The starting design is a helical minibinder of 63 residues that rests its third and fourth helices and its C-terminal tail against a bacterial dCMP deaminase, at a site made mostly of loops.

Target sequence: MAEDHRWLRAAVELSRQCPPAREAFSVGAIVVDAHGRELSSGYSRETDEKVHAEESALSKLDRSNPALRGATMYSSMEPCSTRKSRPRSCTQLILDAGIPRVVFALREPPIFVDCEGAERLASAGVTVVELTELADAVRTINQL

Starting design: DEELAELVRRRLNSDDEARARRIAKYLEQGDIYGISQEYNQLSPSQQKALSELAKELRPDLAD

Co-folded model of the target and the binder:
């Protein structure tokens, strides 16, 4: 729990690096192994106008890395369950990587999609933790 | 523009013309921050209506 708040806070702070956008939220993500070491990080629009934080963090990792099976993904917002710009959602990318644990601060507002990321992860056996104590920081960064 | 604002007003069943115009502008611009801010101030029934309208008009913003 204390480790989760520390890493999630770091992911929230990382989201401040996102290039400005009108059509997309600003998210930060950090993948941490079972020993508390950062494996990768990523943030919205880090490498192109459409990339999500989770996608960017995972793109830097070898999918065969056994550390992923004990890893936690910290994401400032709930991973998306639907994407128009990519064949796979961030939820699906997390599942494909075999990451067993996800921690996030704020659910995606259910305006343009039914937000099912947390539910999809949980039904696939992923441990999902929502730490709402950091939600207001995420709202402030995203002007919510 | 005027047509979209009127559609928003009718779908939300709202007398708040200024909000309807802001929402219409945000939908045209793809401004998800503006739409989210307005959404958070709406009643539950208006929130459902706005979400339905947003999904109809801007499915491309489901990303």
């Amino acid at each position: 729990m204390a480790e989760d708040h520390r890493w999630l806070r770091a992911a929230v702070e990382l989201s401040r690096q996102c290039p400005p956008a009108r059509e997309a939220f600003s998210v930060g993500a950090i993948v941490v192994d079972a020993h508390g070491r950062e494996l990768s990080s990523g943030y919205s629009r880090e490498t192109d106008e459409k990339v999500h934080a989770e996608e960017s963090a995972l793109s830097k990792l070898d999918r065969s890395n056994p550390a992923l099976r004990g890893a936690t993904m910290y994401s400032s917002m709930e991973p998306c369950s639907t994407r128009k710009s990519r064949p796979r959602s961030c939820t699906q990318l997390i599942l494909d990587a075999g990451i067993p644990r996800v921690v996030f601060a704020l659910r995606e507002p259910p305006i343009f999609v039914d937000c099912e990321g947390a539910e999809r992860l949980a039904s696939a056996g992923v441990t999902v933790v929502e730490l709402t104590e950091l939600a207001d920081a995420v709202r402030t960064i995203n002007q919510l | 523009d005027e047509e979209l604002a009127e559609l928003v007003r009718r779908r939300l069943n709202s007398d708040d013309e200024a909000r309807a115009r802001r929402i219409a502008k945000y939908l045209e611009q793809g401004d998800i921050y503006g739409i989210s801010q307005e959404y958070n101030q709406l009643s539950p029934s208006q929130q459902k209506a706005l979400s339905e309208l947003a999904k109809e008009l801007r499915p491309d913003l489901a990303d």

Binder Ile32 and Tyr33 lie against the target loop from Arg22 to Phe25. Both helices meet the target's hydrophobic Ile111 and Phe112, while the binder's terminal Asp63 reaches target His52 and Arg83 to Ser85. All structures here, and all effects of replacements on binding, are computed rather than measured. Each mutant is compared with the parent sequence, the best design up to that point.

The mutant p.Ser51Ala + p.Ala62Gly is predicted to be neutral and is not kept. Without its hydroxyl, binder residue 51 stops hydrogen bonding to the backbone of target Pro110 and Ile111. Binder residue 62 loses its backbone bond to target Lys84, but binder Pro59 forms one, which may compensate.

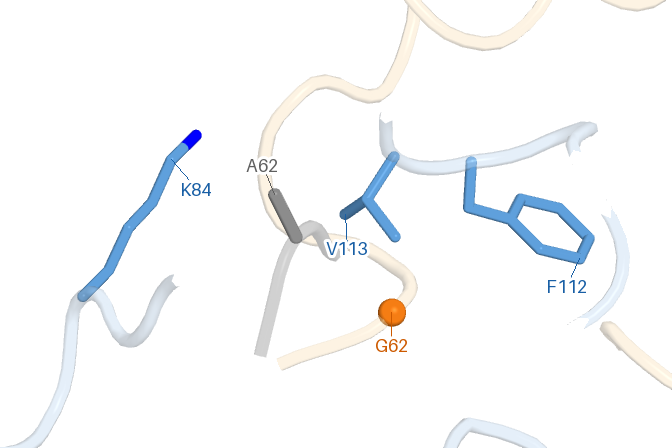
The replacement p.Ala62Gly near target Lys84, Phe112 and Val113, with the old side chain gray, the new one orange and target residues blue in all close-ups. Dashes in these pictures mark polar contacts in a single prediction; some don't hold up in repeat predictions, and the text doesn't count them.

With p.Leu61Ala + p.Ala62Lys, the modelled interface deteriorates. In the binder's tail, Ala61 no longer reaches target Glu23, and Lys62 exchanges target Lys84 and Phe112 for His52 and Glu78. The whole binder shifts, possibly to accommodate the long lysine or because the leucine had steadied the tail.

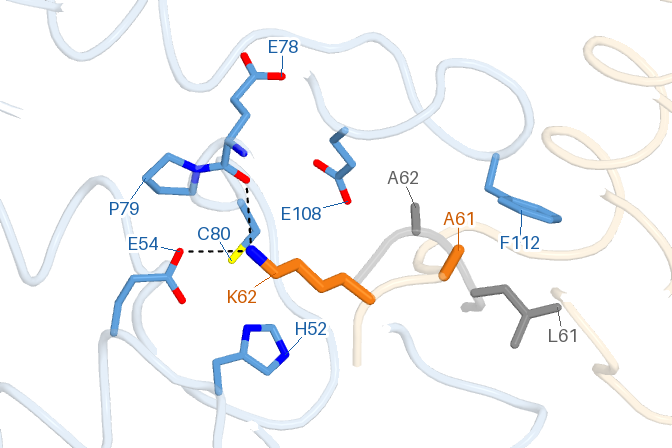
The replacements p.Leu61Ala + p.Ala62Lys near target His52, Glu78 and Phe112, with the old binder superposed on the new pose.

Combining p.Ile35Val + p.Ser51Ala gives a predicted gain, and this mutant becomes the parent sequence. Both smaller side chains still touch target Ile111, while binder Leu27 now reaches target Phe112 and binder Lys55 reaches Ile111. Trimming may let the helices settle more closely, although neither replacement is tested alone.

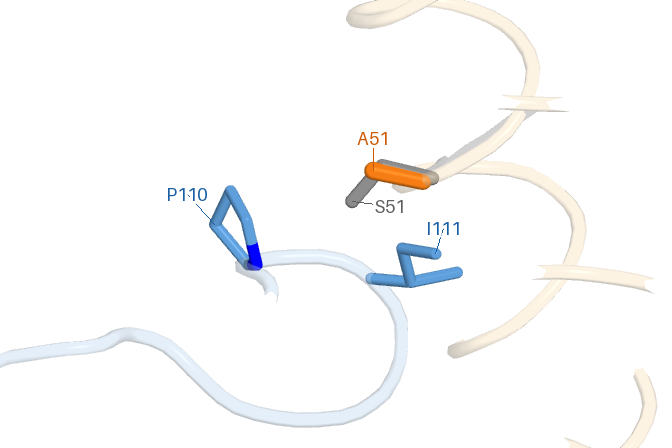
The replacement p.Ser51Ala beside target Pro110 and Ile111.

The replacement p.Tyr33His is predicted to be beneficial and is carried forward. On the third helix, histidine preserves the tyrosine's hydrogen bond to the backbone of target Ala24 and adds bonds to the backbones of Ala21 and Asn142. Its compact ring, with polar nitrogens, appears better matched to these exposed peptide groups.

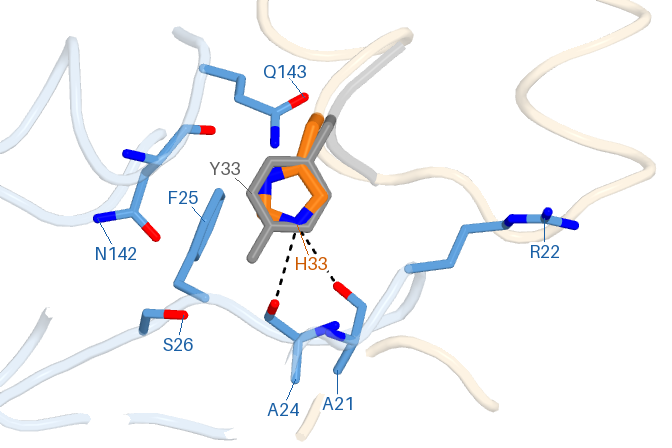
The replacement p.Tyr33His among target Ala21, Arg22, Ala24, Phe25 and Asn142.

With p.Ser36Thr + p.Gln37Arg + p.Ala62Gly, the modelled interface improves, and all three enter the parent sequence. Binder Thr36 nestles against target Pro109, Ile111 and Leu144, which serine only grazed. Binder Arg37 keeps the glutamine's bond to the target Gln143 backbone, whereas Gly62 gives up the bond to target Lys84. Binder His33 trades its bonds to target Ala21 and Asn142 for one to Arg22. Threonine's added methyl group is a plausible but unproven source of the gain.

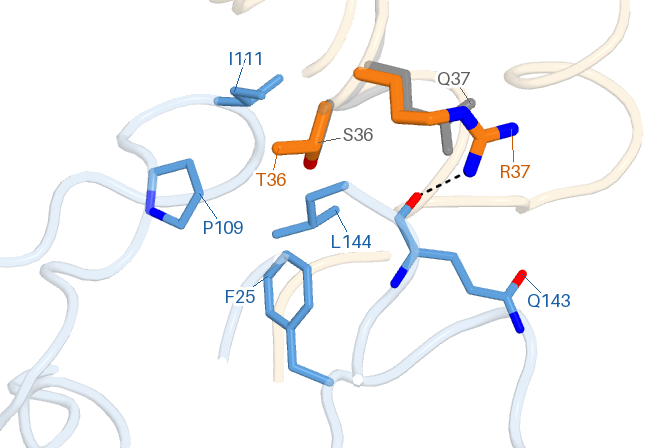
The replacements p.Ser36Thr + p.Gln37Arg with target Pro109, Ile111, Gln143 and Leu144.

The mutant p.Glu3Ala + p.Lys55Arg brings no appreciable predicted change, so the parent sequence stands. Binder position 3 makes no lasting target contact. On the fourth helix, Arg55 retains the salt bridge to target Asp114 and adds hydrogen bonds to the Pro110 and Val113 backbones, without evident benefit.

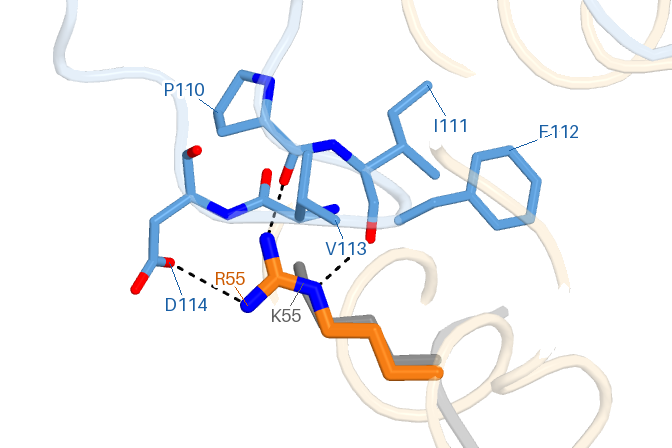
The replacement p.Lys55Arg along target Pro110 to Asp114.

A large predicted loss follows p.Ala54Glu + p.Lys55Arg + p.Arg58Gln. Binder Glu54 places a carboxylate against target Ile111 and Phe112, and binder position 58 loses its faint contact with target Glu23. Since Arg55 is tolerated in the preceding mutant, burying a charge on a hydrophobic surface is a likely cause, perhaps compounded by removing Arg58.

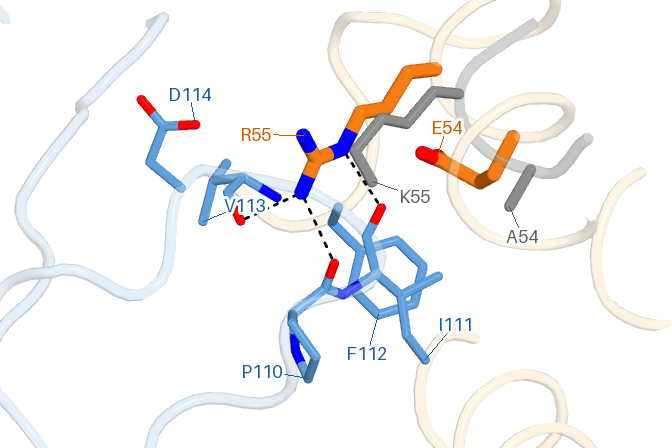
The replacements p.Ala54Glu + p.Lys55Arg beside target Ile111, Phe112 and Asp114.

The pair p.Arg19Ala + p.Lys55Arg is predicted to be neutral and is set aside. Binder position 19 lies outside the interface, and Arg55 again makes its extra bonds to the target backbone. Lysine may already supply what matters here, a long, positively charged side chain that reaches target Asp114.

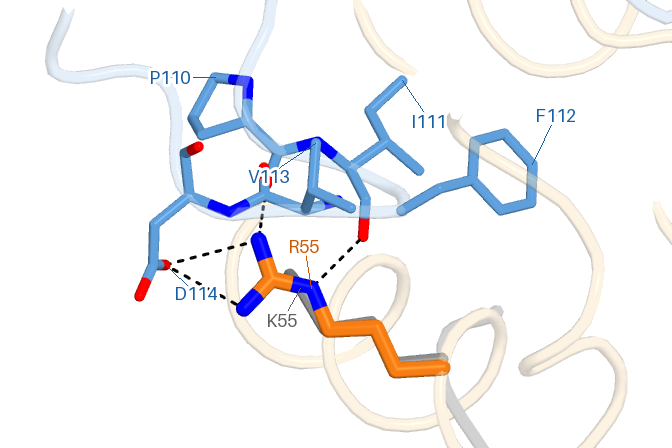
The replacement p.Lys55Arg with target Pro110, Ile111, Val113 and Asp114.

After p.Ser43Thr + p.Glu52Lys, the modelled interface is essentially unchanged, and neither is kept. These binder positions, in a loop and the fourth helix respectively, have no stable target partner before or after.

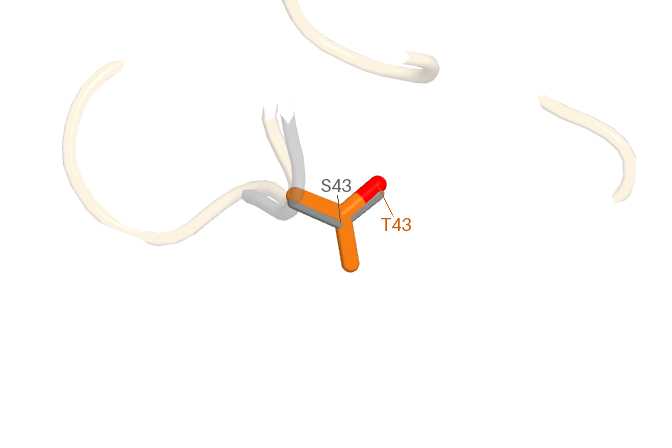
The replacement p.Ser43Thr, with no target residue near enough to draw.

For p.Leu57Val, the prediction is neutral and leucine stays. Neither side chain engages the target from this position on the fourth helix.

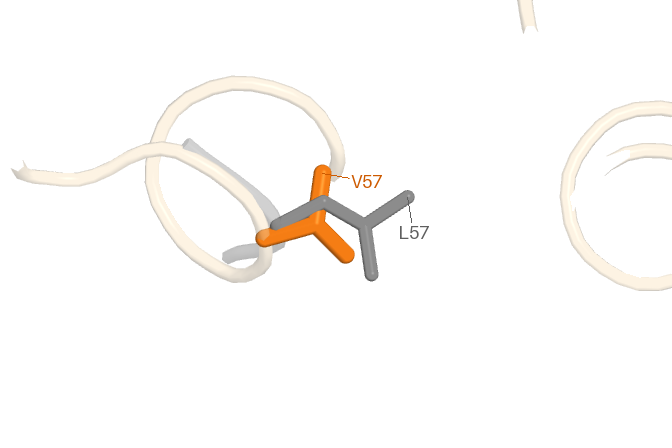
The replacement p.Leu57Val, with no target residue within drawing range.

The mutant p.Thr36Ile + p.Ala54Met + p.Leu61Phe is predicted to be strongly deleterious. Binder Ile36 leaves target Ile111 for Phe25 and Phe112, binder Met54 extends onto Ile111, and binder Phe61 loses target Glu23. Binder Leu27 and His33 also shed contacts. Larger side chains converging on target Phe112 probably crowd it, though their shares cannot be separated.

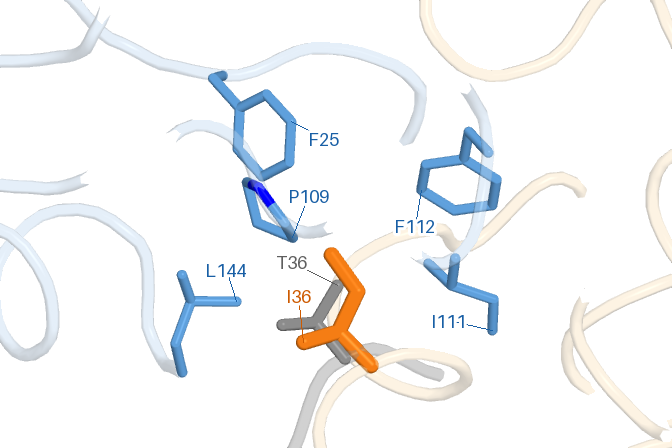
The replacement p.Thr36Ile among target Phe25, Pro109, Ile111, Phe112 and Leu144.

On its own, p.Leu61Tyr produces a predicted loss. Leucine lies against target Glu23 and Phe112 and bonds through its backbone to Lys84. Tyrosine keeps Phe112, reaches Val113 and hydrogen bonds to the Glu23 backbone, but the Lys84 bond passes to binder Gly62, and binder Asp63 loses its backbone bond to target Arg83. The ring seems to disturb the tail's seating.

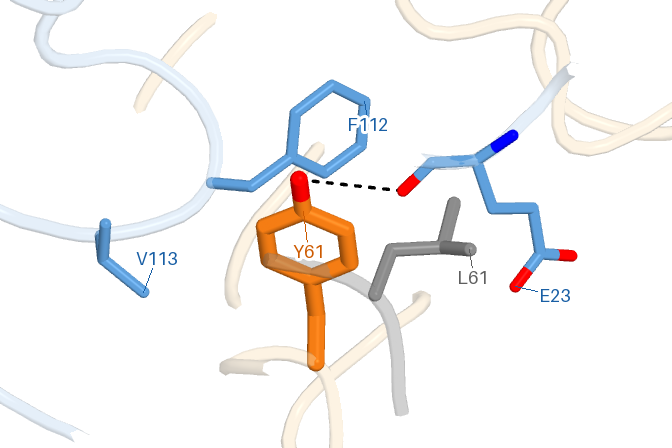
The replacement p.Leu61Tyr near target Glu23, Phe112 and Val113.

With p.Leu27Met + p.Gly30Lys + p.Ile32Phe, the modelled interface deteriorates sharply. Binder Met27 only brushes target Phe112, binder Lys30 meets target Glu23, and Phe32 keeps all the isoleucine's partners. The contacts do not explain so large an effect; strain from replacing a loop glycine or fitting an aromatic ring is possible.

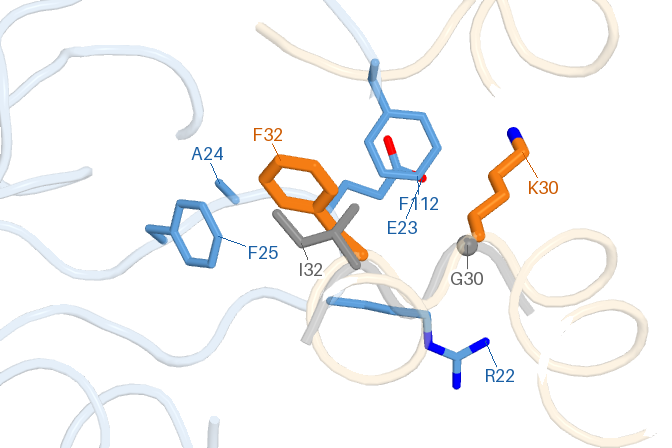
The replacements p.Gly30Lys + p.Ile32Phe beside target Arg22 to Phe25 and Phe112.

Introducing p.Ala51Trp is predicted to be deleterious. Tryptophan still touches target Ile111 and adds a hydrogen bond to the Pro110 backbone, but binder Thr36 loses its packing against Ile111 and binder Lys55 its bond to that residue. The bulky indole apparently fits at its neighbours' expense.

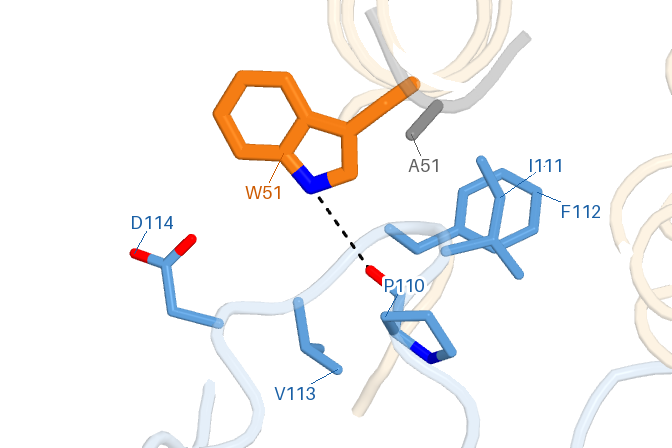
The replacement p.Ala51Trp along target Pro110 to Asp114.

The combination p.Asp31Asn + p.Ile32Ala + p.Val35Leu yields a predicted loss. Binder positions 31 and 35 keep their partners, but Ala32 no longer reaches target Ala24 and Phe25, and neighbouring binder His33 lets go of target Arg22. An underfilled space at position 32 is a reasonable inference, although the larger Leu35 could contribute.

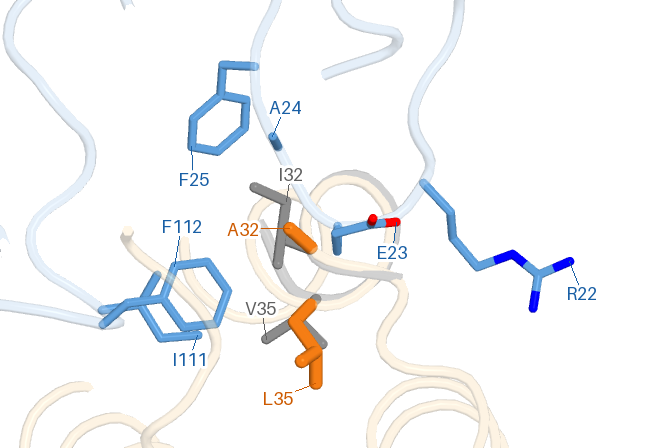
The replacements p.Ile32Ala + p.Val35Leu with target Arg22, Ala24, Phe25 and Phe112.

The replacement p.Leu27Val is predicted to be neutral and is not adopted. From the second helix, the shorter valine fails to reach target Phe112, suggesting that this contact is dispensable.

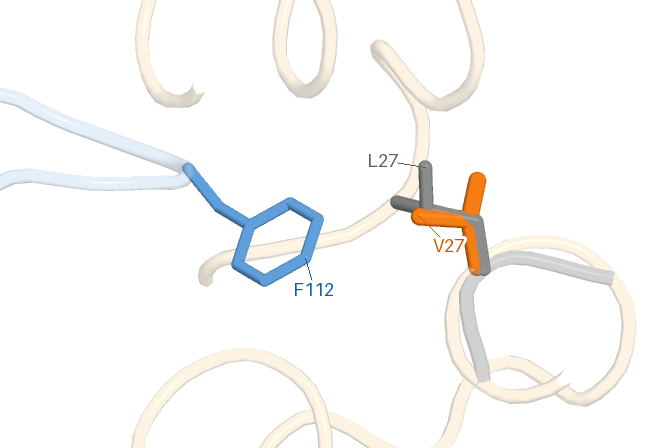
The replacement p.Leu27Val near target Phe112.

With p.Gln29Glu, neither gain nor loss is predicted, and glutamine remains. It rests on target Arg22, whereas glutamate only skims Arg22 and Glu23. Attraction to the former may be offset by repulsion from the latter.

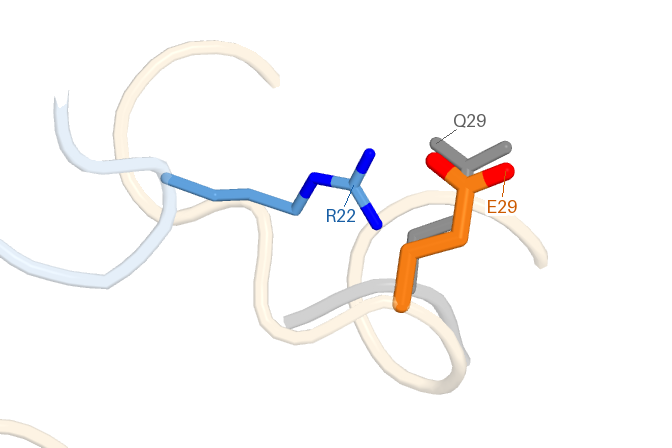
The replacement p.Gln29Glu near target Arg22.

The mutant p.Ile32Val + p.Gln41Lys leaves the modelled interface about as good as before and is not retained. Binder Val32 loses target Ala24 but keeps Glu23, Phe25, Phe112 and the backbone bond to Arg22, so a slightly smaller branched side chain appears sufficient. Binder position 41 stays clear of the target.

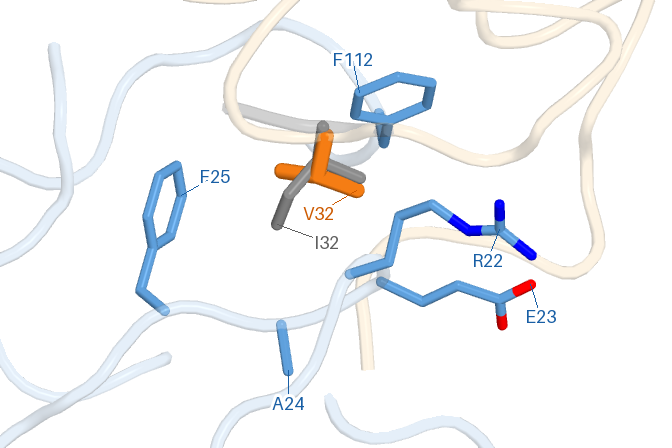
The replacement p.Ile32Val beside target Arg22 to Phe25 and Phe112.

Under p.Ala51Asn + p.Asp63Glu, the modelled interface deteriorates. Binder Asn51 bonds to the backbones of target Pro110 and Phe112 but, as with tryptophan, binder Thr36 and Lys55 lose interactions with target Ile111. The longer binder Glu63 keeps the salt bridge to target Arg83 yet loses the backbone-mediated bonds involving His52, Arg83, Lys84 and Ser85. Either replacement could be responsible.

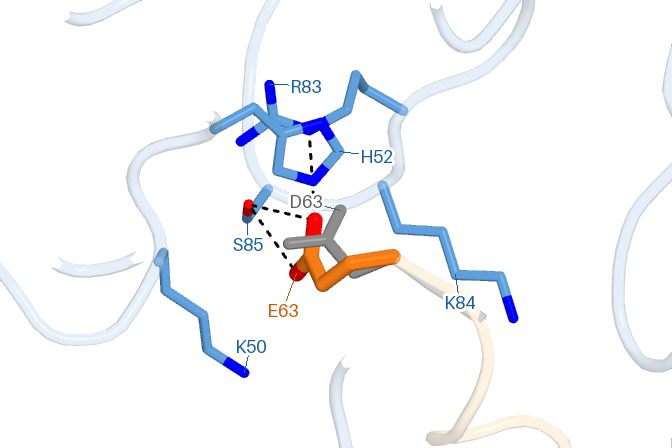
The replacement p.Asp63Glu among target His52, Arg83, Lys84 and Ser85.

The best design carries p.Tyr33His + p.Ile35Val + p.Ser36Thr + p.Gln37Arg + p.Ser51Ala + p.Ala62Gly. It shows a large predicted gain over the start, and its interface is modelled with confidence.

Final design: DEELAELVRRRLNSDDEARARRIAKYLEQGDIHGVTREYNQLSPSQQKALAELAKELRPDLGD

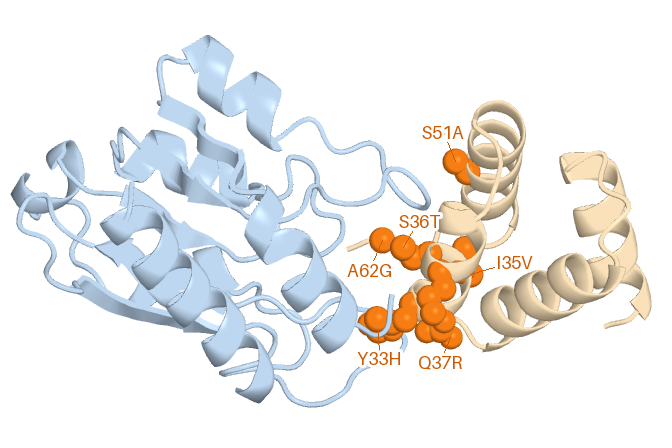
The whole final complex, with the target pale blue, the binder pale orange and side chains that differ from the start as orange spheres.

The predictions favor a binder that surrounds target Ile111 and Phe112 with modestly sized, largely nonpolar side chains: isoleucine or valine at binder position 32, valine at 35, threonine at 36, alanine at 51 and 54, and leucine at 61. Around this core they favor polar groups that meet the target's exposed backbone and charges. Histidine at 33, facing the target's Arg22 to Phe25 loop, is the only replacement predicted to help in isolation. The favored arrangement also has binder Arg37 on the target Gln143 backbone, lysine or arginine at 55 opposite target Asp114, and a short terminal aspartate beside target Arg83 to Ser85.

The predictions disfavor tryptophan at binder position 51 and tyrosine at 61. Less certainly, because the evidence comes from combined replacements, they also disfavor charge or bulk at 54, alanine or phenylalanine at 32, and a longer acid at 63. On this surface, close fit appears to matter more than extra hydrogen bonds gained by displacing neighbouring contacts.